# Tuning an antibody Fv against a DUF3331 domain-containing protein

The target, from Paraburkholderia fungorum: MGERFDVRVYVIDRPTQSTATVVWRDSMRCSYGDQVWHASRARTAGVCAMSGRAIRPGDAIYKPRPCRPAPLNAGAMILRGVVHAAVEE

The starting Fv (heavy chain H:, light chain L:, each numbered sequentially): VH: QVQLQESGPGLVAPSQSLSITCTVSGFSLTSNAINWVRQPPGKGLEWLGMIFRDGDSAYNSALKSRLSISKDNSKSQVFLKMNSLHTDDTARYYCARDNREIPFYWGQGTTLTVSS VL: DIVLTQSPASLSASVGETVTITCRASGNIRGYLAWYQQKQGKSPQLLVYSASTLADGVPSRFSGSGSGTQYSLKINSLQPEDFGSYYCQHLYDFPFTFGGGTKLEIK

All structures and binding outcomes here are computed, and none comes from an experiment.

## 1. H:P103D + L:F94I

H:Pro103 in CDR-H3 only grazes target Arg56, while L:Phe94 in CDR-L3 rests against target Pro57 and Gly58. With both substitutions in place, the target is predicted to be engaged far worse than by the starting design.

No reliable pose emerges. Losing proline's rigidity or phenylalanine's flat face could be responsible, but the pair can't be separated.

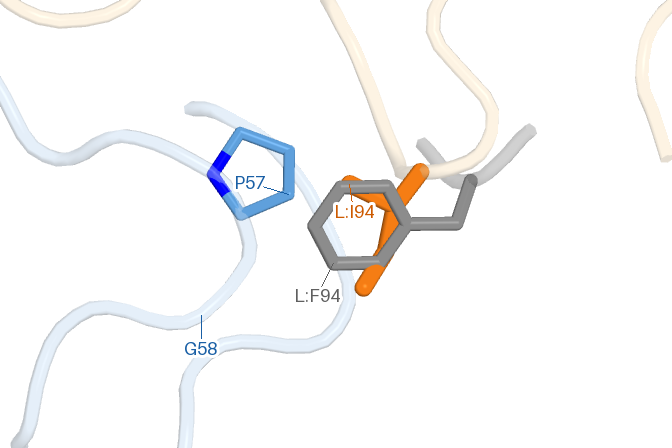
L:F94I overlaid on the earlier pose by target Pro57 and Gly58, with the old side chain gray, the new one orange and the target blue. Here and below, any dashes link polar atoms that lie close in one sampled model; only those that persist from model to model count as bonds in the text.

## 2. L:Y32F

L:Tyr32 in CDR-L1 leans on target Ala45. After L:Y32F, the binder is expected to bind about as before, so tyrosine stays.

The ring still meets Ala45 and adds target Gly2 and Gly46, suggesting that the hydroxyl is dispensable. Elsewhere, the salt bridge from H:Arg53 to target Asp59 disappears.

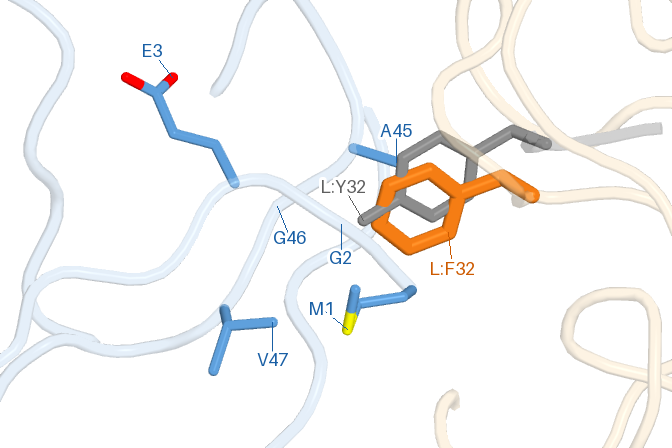
L:Y32F with target Met1, Gly2, Glu3, Ala45, Gly46 and Val47.

## 3. L:R30N + L:D93T

L:Arg30 in CDR-L1 has no lasting target contact, and L:Asp93 in CDR-L3 sits against target Thr44. It would seem that the pair leaves predicted affinity higher, and this mutant becomes the working design.

L:Thr93 stays against Thr44 and hydrogen-bonds to it and to the backbone of target Arg43. Neighboring L:Phe94 gains a backbone-to-backbone bond with Arg43, although H:Arg53 loses its bridge and H:Arg100 stops packing against target Ala54. Threonine's hydroxyl plausibly suits this loop, but a contribution from L:Asn30, still out of contact, can't be excluded.

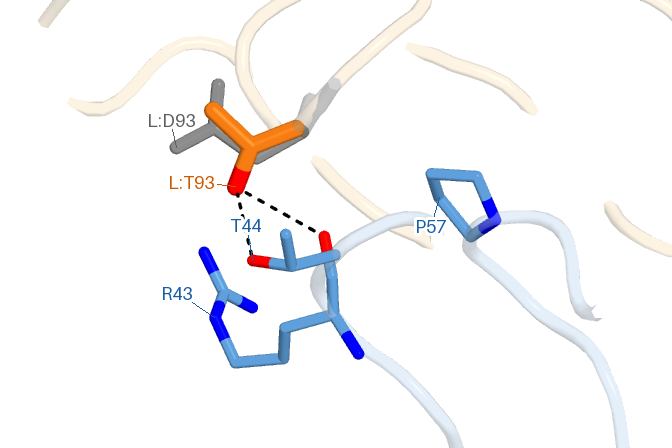
L:D93T with target Arg43, Thr44 and Pro57.

## 4. L:Y32W + L:F94Y

L:Tyr32 now touches target Ala45 and Arg56. L:Phe94 lies against target Arg43 and Pro57 and bonds to the Arg43 backbone. Here both side chains grow, and predicted binding is greatly diminished.

Both new rings keep the same partners, so the contacts don't explain the drop. Crowding at either position is possible.

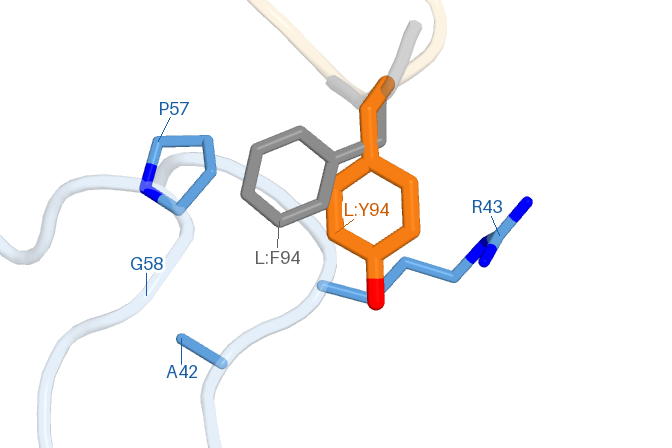
L:F94Y with target Ala42, Arg43, Pro57 and Gly58.

## 5. L:T93P

L:Thr93 hydrogen-bonds to target Thr44 and the Arg43 backbone. The L:T93P mutant is one to drop, with far weaker predicted binding.

It has no dependable pose. Proline offers neither a hydroxyl nor a backbone NH, and it may also distort CDR-L3.

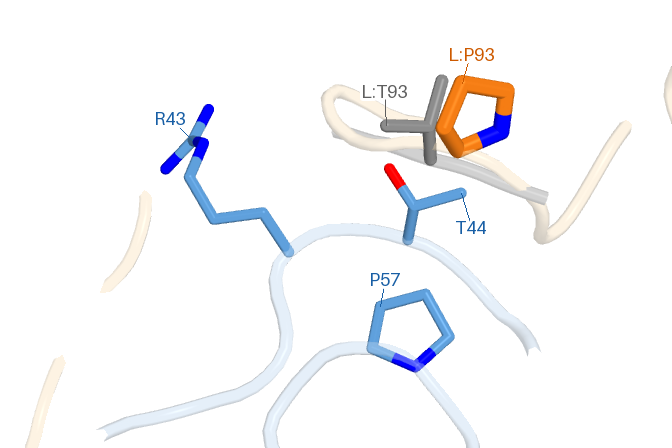
L:T93P overlaid on the earlier pose near target Arg43, Thr44 and Pro57.

## 6. H:R100L

H:Arg100 in CDR-H3 forms a salt bridge with target Asp59, lies along target Arg56 and bonds to it through its own backbone. With H:R100L in place, modelled engagement is far worse than for the working design.

The complex no longer settles convincingly. Leucine can pack but can't pair with a carboxylate, which probably matters here.

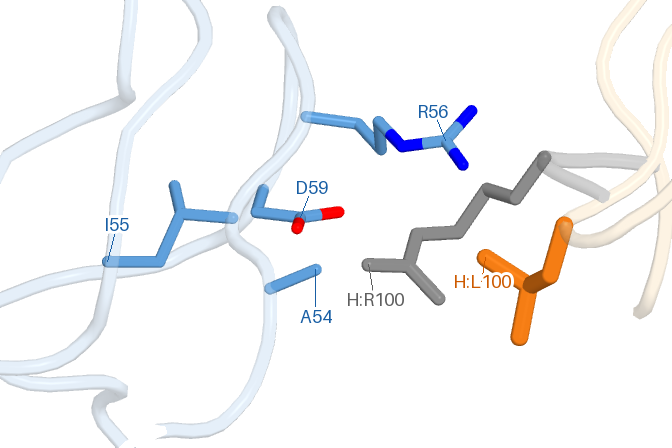
H:R100L overlaid on the earlier pose near target Ala54, Ile55, Arg56 and Asp59.

## 7. H:D54N

H:Asp54 in CDR-H2 makes a salt bridge with Arg41, on a target strand. After H:D54N, the binder is expected to bind far more loosely.

No trustworthy pose is found. Asparagine has nearly the same shape as aspartate, so the missing charge is the likely cause.

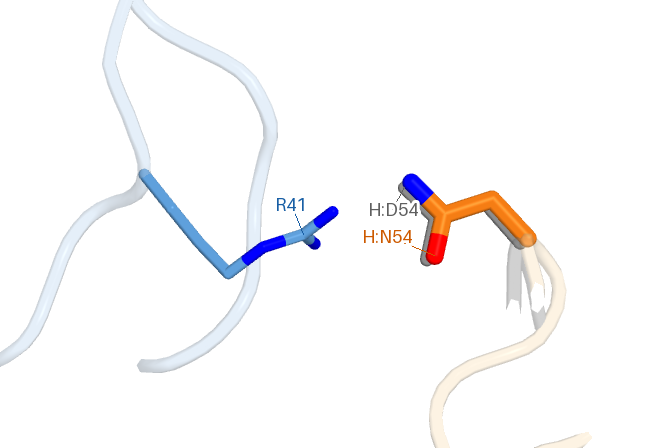
H:D54N overlaid on the earlier pose beside target Arg41.

## 8. L:N30F

L:Asn30 makes no consistent contact with the target. It would seem that L:N30F leaves predicted affinity lower, so asparagine stays.

L:Phe30 gains a backbone-to-backbone hydrogen bond with target Met1, which doesn't account for the decline. Chain ends are often mobile and may make poor anchors.

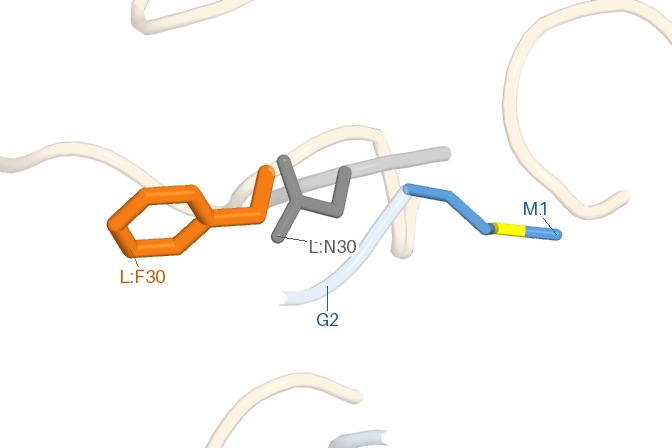
L:N30F with target Met1 and Gly2.

## 9. H:A58E

H:Ala58 in CDR-H2 has no steady partner on the target. Here it becomes glutamate, and predicted binding is enhanced, making this the working design.

H:Glu58 forms a salt bridge with target Arg43. The longer, acidic side chain apparently reaches a charge that alanine couldn't use.

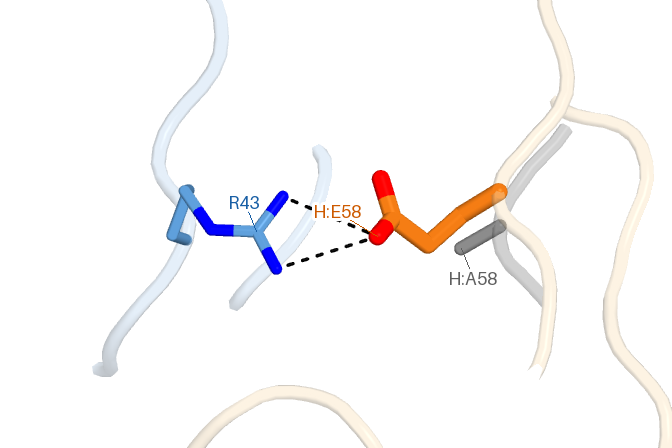
H:A58E with target Arg43.

## 10. H:E101Y

H:Glu101 in CDR-H3 only brushes target Arg56. The H:E101Y mutant is predicted to bind worse and is set aside.

Tyrosine makes equally little contact. H:Asp98 gains a bridge to Arg56, but H:Arg100 stops packing against target Arg56 and Asp59, and L:Tyr92 against target Ala45. The cost may come from unsettling these other residues.

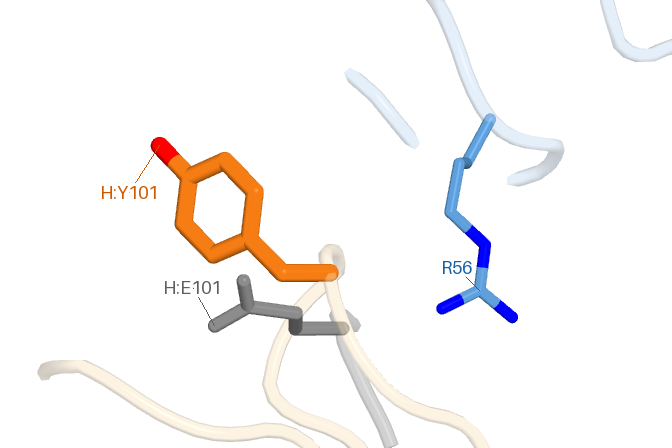
H:E101Y with target Arg56.

## 11. H:E101Y + H:F104G

The substitution at H:Glu101, on the fringe of target Arg56, is now joined by one at H:Phe104, a CDR-H3 residue without steady target contact. With both in place, the target is predicted to be engaged worse than by the working design.

H:Tyr101 now lies against Arg56, and H:Gly104 stays clear of the target. However, H:Arg100 loses its hold on target Asp59 and its bond to the target Ala54 backbone. Both mutants carrying H:Tyr101 disturb this arginine, a plausible shared cause.

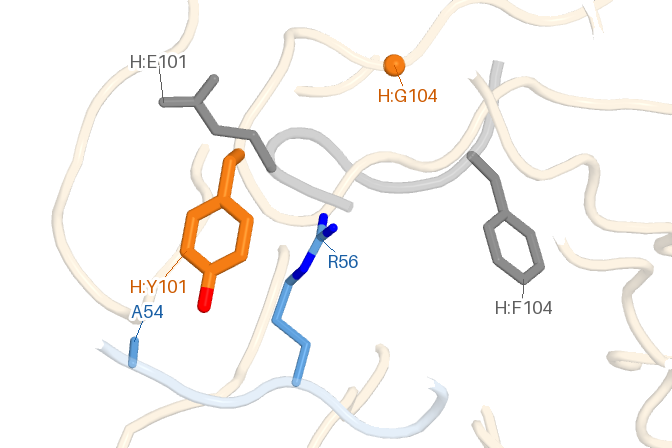
H:E101Y + H:F104G with target Ala54 and Arg56.

## 12. H:D54E

H:Asp54 pairs with target Arg41. After H:D54E, the binder is predicted to bind much as before, and aspartate is retained.

Glutamate keeps that bridge and also reaches target Arg80, without evident benefit. Set beside H:D54N, this suggests that charge matters more than length.

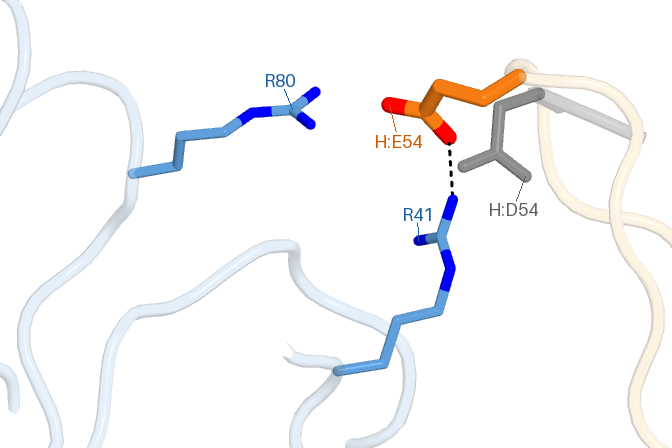
H:D54E with target Arg41 and Arg80.

## 13. H:R100D

H:Arg100 bridges to target Asp59, packs against it and Arg56, and bonds to the Ala54 backbone. It would seem that H:R100D leaves predicted affinity far lower.

The new aspartate sits near Asp59, presumably repelling it. H:Asn99 picks up a backbone bond to Arg56, but L:Tyr92, L:Thr93 and L:Phe94 each lose contacts with the target's Arg43–Ala45 loop.

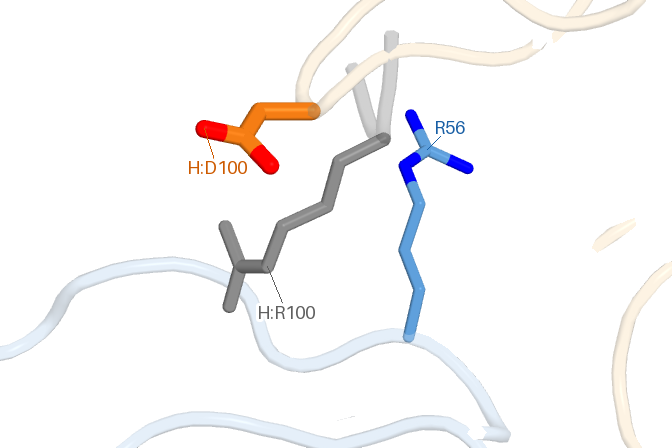
H:R100D near target Arg56, with the old binder overlaid on the new pose.

## 14. H:S57A

H:Ser57 in CDR-H2 makes no persistent target contact. Here its hydroxyl is removed, and predicted binding is essentially unaffected, so serine stays.

Alanine finds no partner either, consistent with a position that contributes little directly.

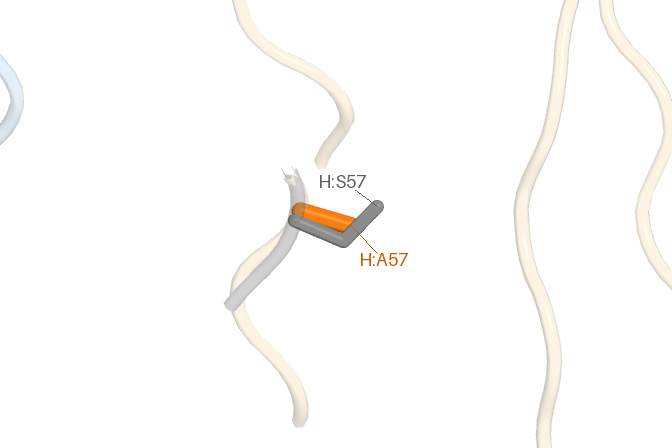
H:S57A, with no target residue near enough to draw.

## 15. H:R100E + L:N30W

H:Arg100 holds target Ala54, Arg56 and Asp59, whereas L:Asn30 has no regular partner. This double mutant is predicted to bind far worse and is dropped.

H:Glu100 packs and backbone-bonds with Arg56, and H:Asp98 bridges to it, but the links to Asp59 and Ala54 are gone. L:Trp30 just skims target Met1. Given the earlier single substitutions, either change could contribute.

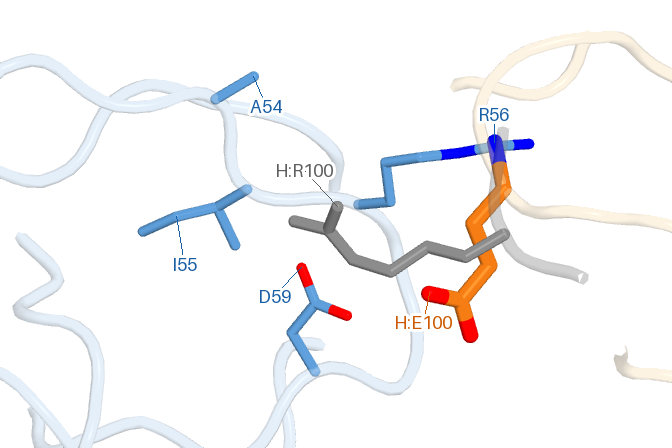
H:R100E with target Ala54, Ile55, Arg56 and Asp59.

## 16. H:R100Y

H:Arg100, the partner of target Asp59, Arg56 and the Ala54 backbone, now becomes aromatic. With H:R100Y in place, modelled engagement is worse than for the working design, and arginine stays.

Tyrosine makes only a backbone bond to Arg56, and L:Tyr92 stops packing against target Ala45. H:Arg53 regains its bridge to Asp59, which may explain why the loss is milder than with leucine or the acids.

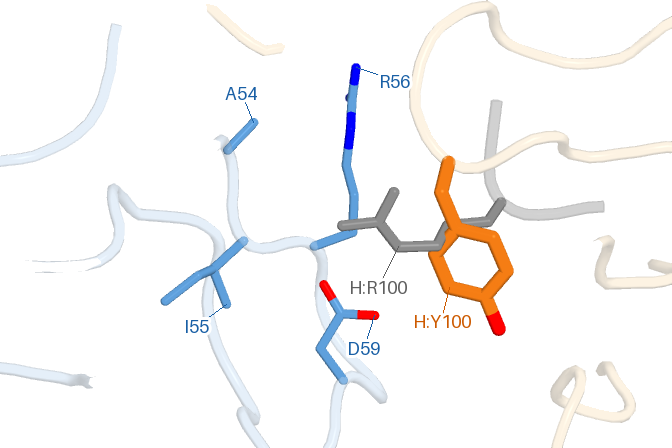
H:R100Y with target Ala54, Ile55, Arg56 and Asp59.

## 17. H:R53K

H:Arg53 in CDR-H2 originally bridged to target Asp59 but has no steady contact in the working design. After H:R53K, the binder is predicted to bind more tightly, and the substitution is kept.

Lysine has no steady contact either, so the interface offers no clear explanation.

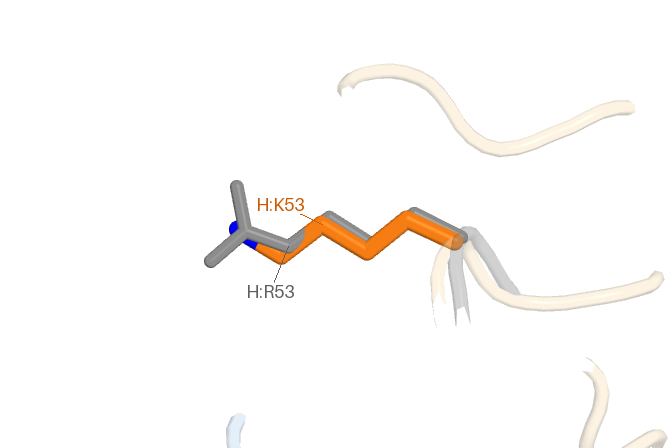
H:R53K, with no target residue near enough to draw.

## The resulting design

The best design combines L:R30N, L:D93T, H:A58E and H:R53K. It is predicted to bind far better than the start, with moderate confidence in the modelled interface.

Its sequence: VH: QVQLQESGPGLVAPSQSLSITCTVSGFSLTSNAINWVRQPPGKGLEWLGMIFKDGDSEYNSALKSRLSISKDNSKSQVFLKMNSLHTDDTARYYCARDNREIPFYWGQGTTLTVSS VL: DIVLTQSPASLSASVGETVTITCRASGNINGYLAWYQQKQGKSPQLLVYSASTLADGVPSRFSGSGSGTQYSLKINSLQPEDFGSYYCQHLYTFPFTFGGGTKLEIK

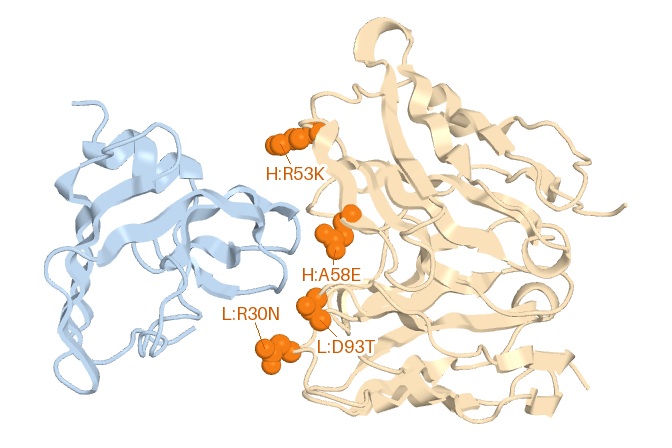
The final complex, with the target pale blue, the binder pale orange and side chains that differ from the start as orange spheres.

## What this target wants

The predictions favor matched charges on the heavy chain. H:Asp54 and H:Asp56 face target Arg41, with glutamate also tolerated at H:54, and H:Glu58 pairs with target Arg43. At H:100, arginine beats every replacement tried, probably because it reaches both target Asp59 and the Ala54 backbone.

On the light chain, they favor a small hydrogen-bonding residue, L:Thr93, against the target's Arg43–Ala45 loop. Aromatic residues supply much of the packing: L:Tyr32 (or phenylalanine) and L:Tyr92 at target Ala45, L:Phe94 and L:Phe96 at target Pro57, and heavy-chain H:Phe52 at target Arg41 and Gly58. The predictions also prefer H:Lys53 to arginine, for unclear reasons.

They argue against neutralizing H:54, replacing H:Arg100, placing proline at L:93, adding large rings at L:30 or H:101, and enlarging L:32 and L:94 together.